# Shaping a nanobody against a four-helix bundle protein

The target is a four-helix bundle protein from Bacteroidota, possibly one domain of a longer chain. The site is a mostly helical surface, rich in acidic side chains, with some exposed hydrophobic ones among them.

Target sequence: MAKIEKFEDLEIWNKSREICIDIETFFETTNLGKRFSMKDQMDRSSGSIMDNIAEGFERNGNREFVNFLSFSKGSCGELKSQLYRALDKNLISQSEFDNLSVKIELVKNKIGAFMKYLNSTEIKGLKFNNKQ

Starting nanobody (VHH) sequence: EVQVVESGGGLVQPGGSLRLSCAASGFTSDTRIYAMGWYRQAPGNQHERVAIISLFQSTNYPDSVKGRFTISRDNAKNTGYLQMNSLKSEDTAVYYCATRAYRRHHPPEQYWGQGTQVTVSS

Structure prediction before any mutation:
């Protein structure tokens, strides 16, 4: 069983970090990087997936954590929508869209599954066990 | 220990071709190489990126080499390639491979090889 002591130990955070790194590389390898407004929007959306997981983890209580995770899940949808806009503007190829969309959907689904887990542990009255 | 080693440089006449190779090794199993790039530097000039390729095989080139240079990578072998066609004297430079990698709990890093000389001369 993997021990979770800090947000860097969370799979959903690490997978979100992968998306952020991929998005940054995307700006270098496609015409998307030349579109200032879209680049700025996508940087914010991808960062929000990652940052809301970290913030939710640092808050006391599973209810608050679930709330922040819902923001991360929403940001996954926002980023995917922005990928559609980039595709429609011919800034990225269909293959480039497909590759990143698969990763975003995987992360979104893992966040949802983690939210379900946290909701079930609320019945037990447990927060994440952090030894001090 | 991480090593990045270029090979395939040499002397070639204008209009000729060369294929450069970049072998990256020594990474831990938890390391993800998410991009590879080729850079060149002629005496007195700053580094110029001539190609970059992502893990998803997306590529970008500056206008100076577009249509003449092709980057590729073999993700299973951590090896990158630069096919250089229709070479011009202006392409004479030391060519460097750079690999970008990250792992959990560490910042992303860029690792450079020592370079390989490409000389285009009659």
């Amino acid at each position: 069983m993997a021990k979770i002591e800090k947000f860097e130990d969370l799979e959903i955070w690490n997978k979100s970090r992968e998306i952020c790194i991929d998005i940054e590389t995307f700006f270098e390898t496609t015409n998307l990087g030349k579109r200032f407004s879209m680049k700025d929007q996508m940087d914010r959306s991808s960062g929000s997936i990652m940052d809301n997981i970290a913030e939710g983890f640092e808050r006391n209580g599973n209810r608050e954590f679930v709330n922040f995770l819902s923001f991360s899940k929403g940001s996954c949808g926002e980023l995917k929508s922005q990928l559609y806009r980039a595709l429609d503007k011919n800034l990225i190829s269909q293959s480039e869209f497909d590759n990143l969309s698969v990763k975003i959907e995987l992360v979104k689904n893992k966040i949802g599954a983690f939210m379900k887990y946290l909701n079930s542990t609320e019945i037990k009255g447990l927060k994440f066990n952090n030894k001090q | 220990e991480v090593q990045v080693v270029e090979s395939g440089g040499g002397l070639v006449q204008p209009g000729g071709s060369l294929r450069l190779s970049c072998a990256a090794s020594g990474f831990t199993s938890d390391t993800r190489i998410y991009a590879m790039g080729w850079y060149r530097q002629a005496p007195g000039n700053q580094h110029e990126r001539v190609a970059i390729i992502s893990l998803f095989q997306s590529t970008n080139y500056p206008d100076s080499v577009k249509g003449r240079f092709t980057i590729s990578r073999d993700n299973a072998k951590n090896t990158g390639y630069l096919q250089m066609n229709s070479l011009k004297s202006e392409d004479t430079a030391v060519y460097y491979c750079a690999t970008r990698a990250y792992r959990r709990h560490h910042p992303p890093e860029q690792y450079w090889g020592q370079g390989t000389q490409v000389t285009v001369s009659s």

Residues are numbered sequentially along each chain, not by an antibody scheme. All structures and binding effects here are computed predictions, not experimental findings. Each trial makes one replacement in the template, the best design so far.

## Trial 1: Asn60Phe

Is Asn60Phe a help, a hindrance, or neither for binding the target?

A predicted hindrance. In the binder's CDR2, Asn60 hydrogen-bonds to the backbone of target Glu28 and rests against target Thr29. Phenylalanine keeps the Thr29 contact but cannot make the hydrogen bond, which probably explains the loss. The template keeps Asn60.

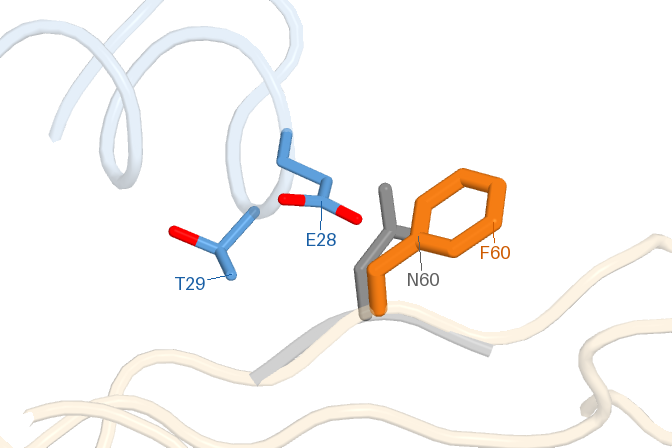
Asn60Phe, with the old side chain in gray, the new one in orange, and target Glu28 and Thr29 in blue. Here and below, any dashes link polar atoms that lie close in one sampled model; the description keeps to bonds found in a majority of the models.

## Trial 2: Arg103Tyr

Can you tell me if Arg103Tyr compromises binding?

Yes, predicted binding suffers. This CDR3 residue hydrogen-bonds to target Arg17 through its backbone, and tyrosine does the same, so the contacts do not explain the result. Arg103 stays.

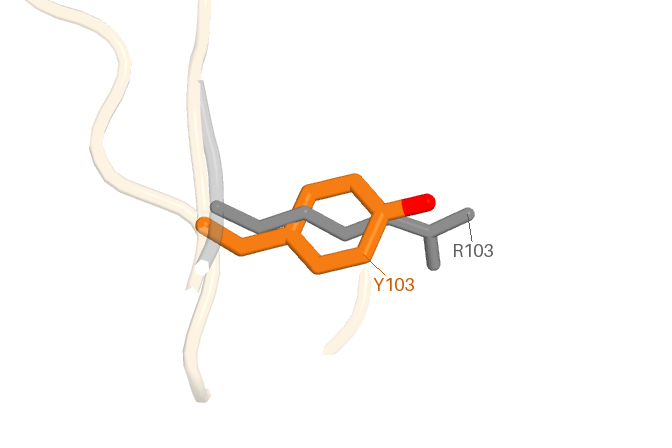
Arg103Tyr, with no target residue near enough to be drawn.

## Trial 3: Tyr34Met

Suppose Tyr34Met is present. Does the nanobody become a poorer binder?

Yes, a far poorer one in the model. Tyr34, in CDR1, lies against the hydrophobic side chain of target Ile21. With methionine, the binder has no reliable placement on the target. A flexible chain may be a poor substitute for the flat ring, and the template keeps tyrosine.

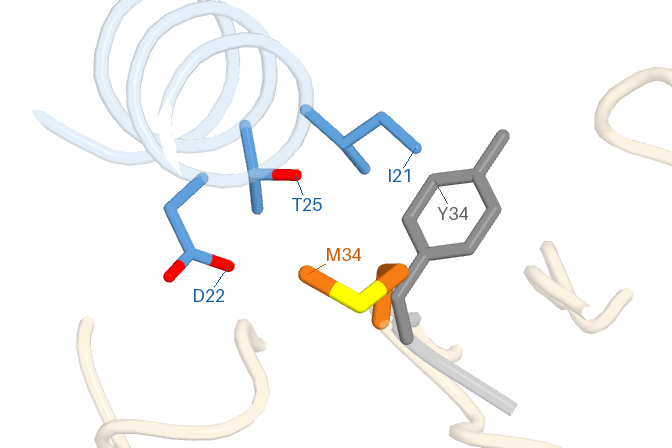
Tyr34Met beside target Ile21, Asp22 and Thr25.

## Trial 4: Tyr34Trp

Would you expect Tyr34Trp to loosen the binder's hold?

Yes, the predicted hold loosens greatly. Where tyrosine meets target Ile21, tryptophan leaves the complex too uncertain for contacts to be read. Being aromatic is evidently not enough, perhaps because the larger ring system does not fit. The replacement is dropped.

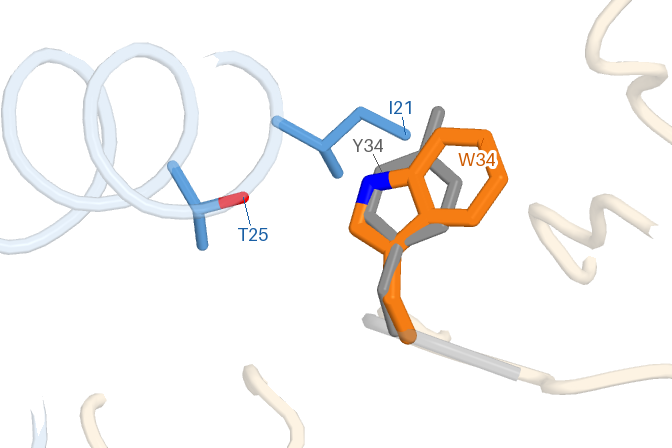
Tyr34Trp beside target Ile21 and Thr25.

## Trial 5: Tyr34Ile

What is the verdict on Tyr34Ile: help, hindrance, or neither?

A hindrance to modelled binding. Isoleucine only grazes target Ile21 and Thr25, suggesting that it is too short to reproduce tyrosine's packing on Ile21. Elsewhere, binder Arg104 gains a salt bridge with target Glu11, and binder Lys66 nears the like-charged target Lys34. Tyr34 remains.

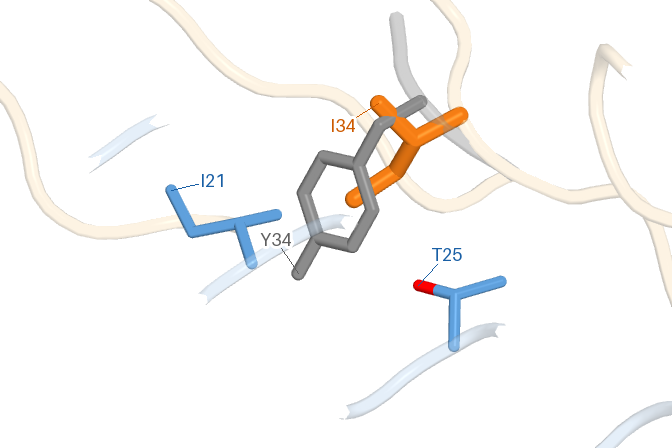
Tyr34Ile with target Ile21 and Thr25.

## Trial 6: Arg32His

Does Arg32His compromise binding?

No, predicted binding is about the same. Arg32, in CDR1, forms a salt bridge with target Asp22 but also sits near the positive target Lys103. Histidine makes no lasting contact, while binder Phe56 gains one with target Phe26. Losing both an attraction and a repulsion may roughly even out. The template is unchanged.

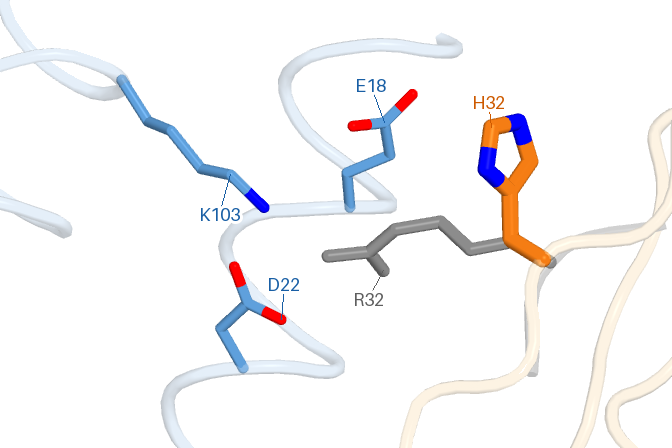
Arg32His near target Glu18, Asp22 and Lys103.

## Trial 7: Thr59Ala

Suppose the nanobody carries Thr59Ala. Is it a poorer binder?

No, it is predicted to be a better one. Threonine and alanine alike only brush target Thr29 from this CDR2 position. The one new feature, binder Lys66 approaching target Lys34, pairs like charges, so the contacts leave the gain unexplained. Thr59Ala joins the template.

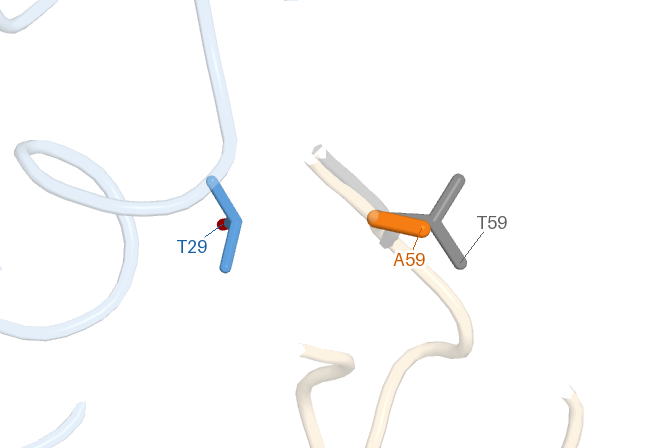
Thr59Ala next to target Thr29.

## Trial 8: Phe56Met

Would you expect Phe56Met to loosen the hold on the target?

No, the computed hold hardly changes. In CDR2, Phe56 lies against target Asp22, Phe26 and Asn99. Methionine keeps the last two contacts, so a flexible hydrophobic chain seems able to do much of the ring's work. With no clear gain, Phe56 stays.

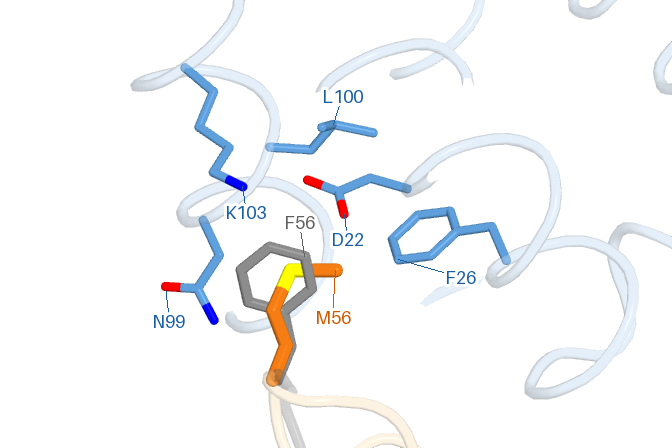
Phe56Met among target Asp22, Phe26, Asn99, Leu100 and Lys103.

## Trial 9: Phe56Tyr

Does Phe56Tyr help binding, hinder it, or neither?

Neither, really, according to the prediction. Tyrosine keeps phenylalanine's packing and adds hydrogen bonds to target Asp22 and Lys103. These may only repay the cost of taking polar groups away from water. The template again keeps Phe56.

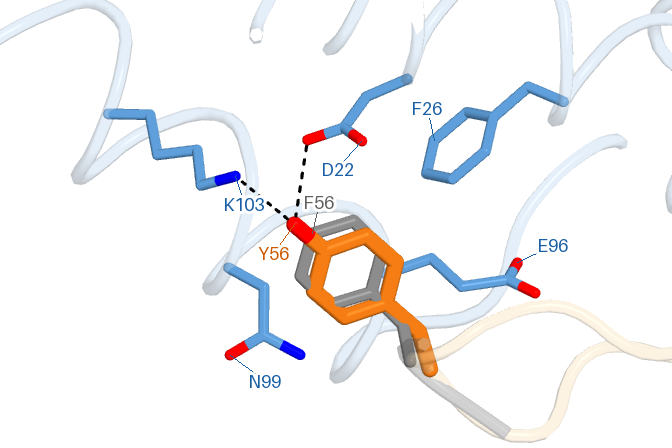
Phe56Tyr among target Asp22, Phe26, Glu96, Asn99 and Lys103.

## Trial 10: Ser58Ala

Can you tell me whether Ser58Ala compromises binding?

Yes, modelled binding is compromised. Ser58, in CDR2, both touches target Glu96 and hydrogen-bonds to it. Alanine still touches it but has no hydroxyl to offer the carboxylate, the likely reason for the decline. Serine is retained.

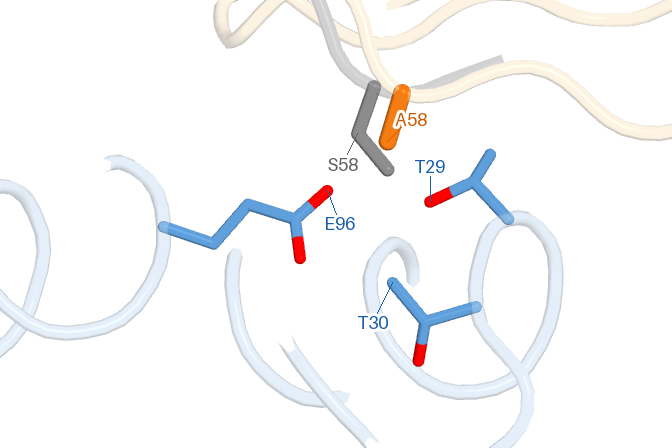
Ser58Ala near target Thr29, Thr30 and Glu96.

## Trial 11: Arg100His

With Arg100His in place, does the nanobody become a poorer binder?

Yes, a poorer one by prediction. Arg100, in CDR3, forms a salt bridge with target Glu28. Histidine, shorter and mostly uncharged, holds no steady contact with the target, so the lost ion pair is the probable cause. Arg100 stays.

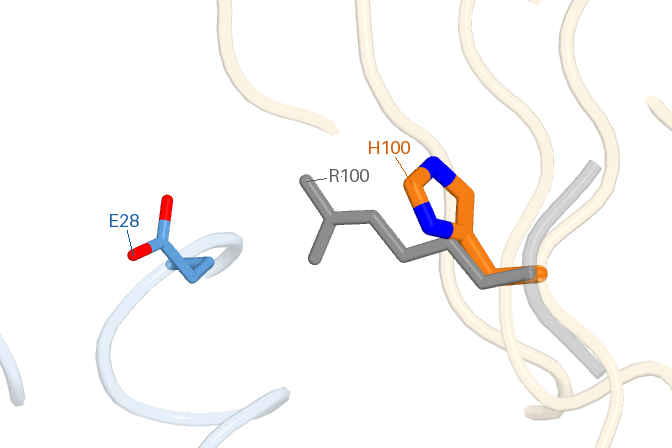
Arg100His with target Glu28.

## Trial 12: Tyr102Asp

Would you expect Tyr102Asp to loosen the binder's grip?

No, the predicted grip tightens. Tyr102, in CDR3, rests against target Arg17 and Ile21, whereas aspartate keeps only the Ile21 contact. A negative charge may suit the neighborhood of Arg17, but no salt bridge appears, and the contacts alone do not account for the gain. Tyr102Asp is carried forward with Thr59Ala.

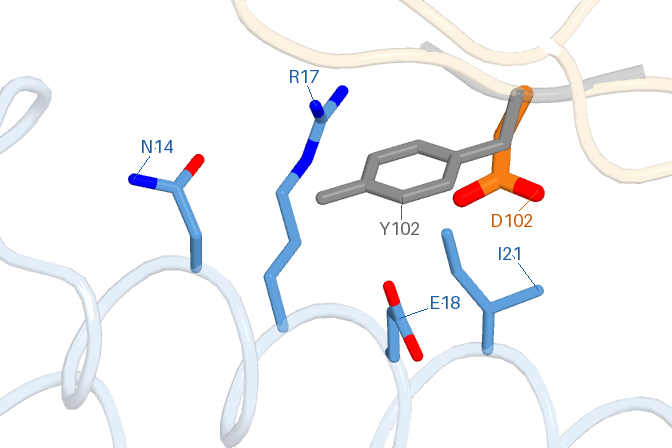
Tyr102Asp beside target Asn14, Arg17, Glu18 and Ile21.

## Trial 13: Arg32Tyr

What is your verdict on Arg32Tyr: a help, a hindrance, or neither?

A large predicted hindrance. In the current template, Arg32 leans on target Glu18 and pairs with target Asp22, still close to Lys103. Tyrosine yields no trustworthy arrangement of the complex. Since histidine gives up the salt bridge harmlessly in an earlier template, tyrosine's bulk or shape may matter more than the lost charge. Arg32 remains.

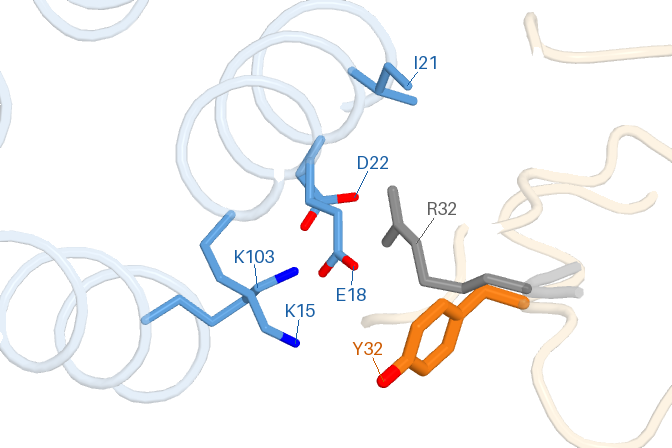
Arg32Tyr laid onto the template's pose, near target Lys15, Glu18, Ile21, Asp22 and Lys103.

## Trial 14: Pro107Asp

Does Pro107Asp compromise binding?

Yes, severely, in the model. Pro107, in CDR3, makes only glancing contact with target Arg17, yet with aspartate the binder cannot be placed with confidence. So light a contact explains little; proline's rigid ring may instead help hold the loop in shape. The template keeps it.

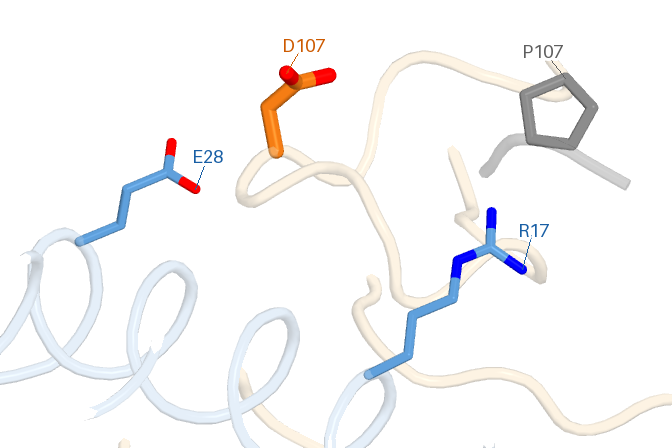
Pro107Asp laid onto the template's pose, with target Arg17 and Glu28.

## Trial 15: Tyr34Lys

Suppose Tyr34Lys is present. Is the nanobody a poorer binder?

Yes, it is predicted to be far poorer. Tyrosine's packing against target Ile21 gives way to a complex with no dependable structure. A charged, flexible chain probably suits this hydrophobic contact badly, though the uncharged replacements also lose ground, which points to tyrosine's particular shape. Tyr34 stays.

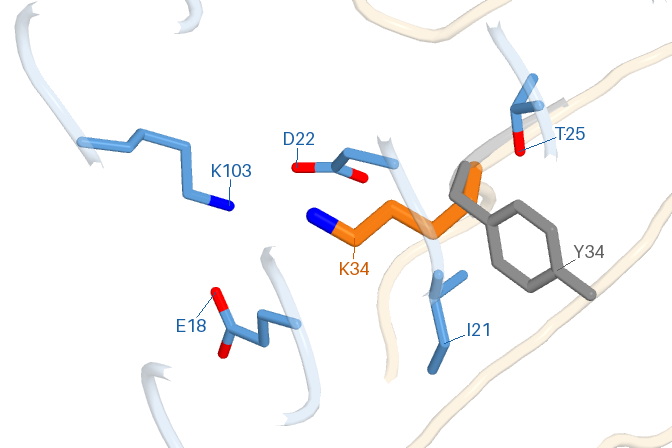
Tyr34Lys laid onto the template's pose, near target Glu18, Ile21, Asp22, Thr25 and Lys103.

## Trial 16: His105Tyr

Would you expect His105Tyr to loosen the binder's hold?

No, it tightens the computed hold. His105, in CDR3, touches only target Glu8. Tyrosine keeps that contact, also lies against target Lys6 and hydrogen-bonds to target Asp9. Its longer reach and hydroxyl plausibly let it engage more of this edge of the site. His105Tyr enters the template.

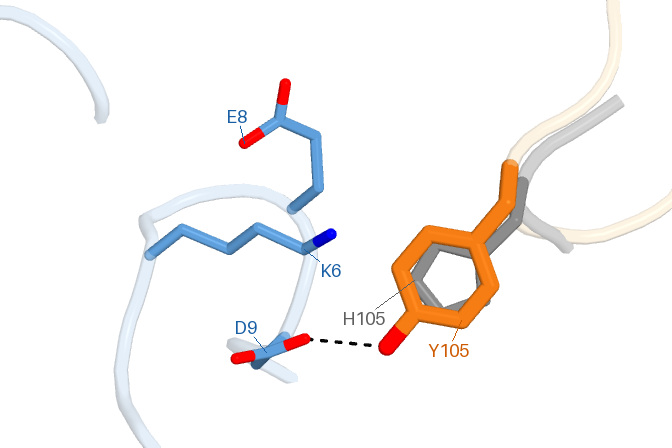
His105Tyr beside target Lys6, Glu8 and Asp9.

## The resulting design

The best design overall carries Thr59Ala+Tyr102Asp+His105Tyr. It is predicted to bind far better than the starting nanobody, and its interface is modelled with confidence.

Final sequence: EVQVVESGGGLVQPGGSLRLSCAASGFTSDTRIYAMGWYRQAPGNQHERVAIISLFQSANYPDSVKGRFTISRDNAKNTGYLQMNSLKSEDTAVYYCATRADRRYHPPEQYWGQGTQVTVSS

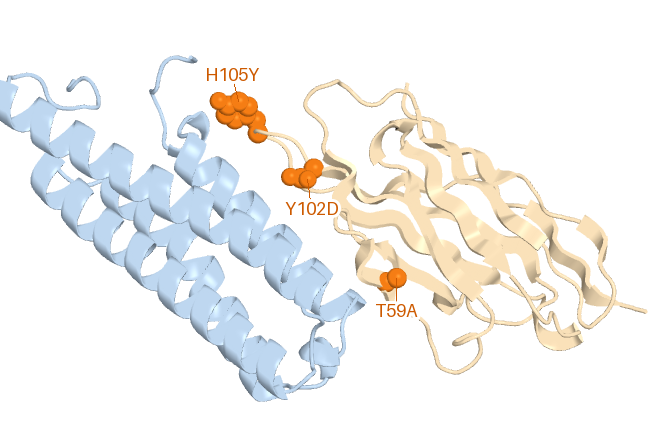
The whole final complex, with the target in pale blue, the binder in pale orange and the side chains of Thr59Ala+Tyr102Asp+His105Tyr as orange spheres.

## What does this target want from a binder?

The predictions favor hydrophobic packing surrounded by polar contacts. Binder Tyr34 lies on target Ile21, joined by Asp102 and Pro108. Target Glu28 takes salt bridges from binder Arg49 and Arg100, and its backbone takes a hydrogen bond from Asn60. The hydroxyl of binder Ser58 serves target Glu96, while the backbones of binder Arg103 and His106 hold target Arg17.

In the binder, the predictions also favor tyrosine at 105, reaching toward target Lys6, Glu8 and Asp9, along with alanine at 59 and aspartate at 102 for less clear reasons. Position 56 accepts phenylalanine, methionine or tyrosine about equally, and position 32 tolerates histidine in place of arginine.

They argue most strongly against replacing Tyr34, putting tyrosine at 32 or putting aspartate at 107. They also disfavor tyrosine at 103, and giving up the polar contacts of Ser58, Asn60 or Arg100.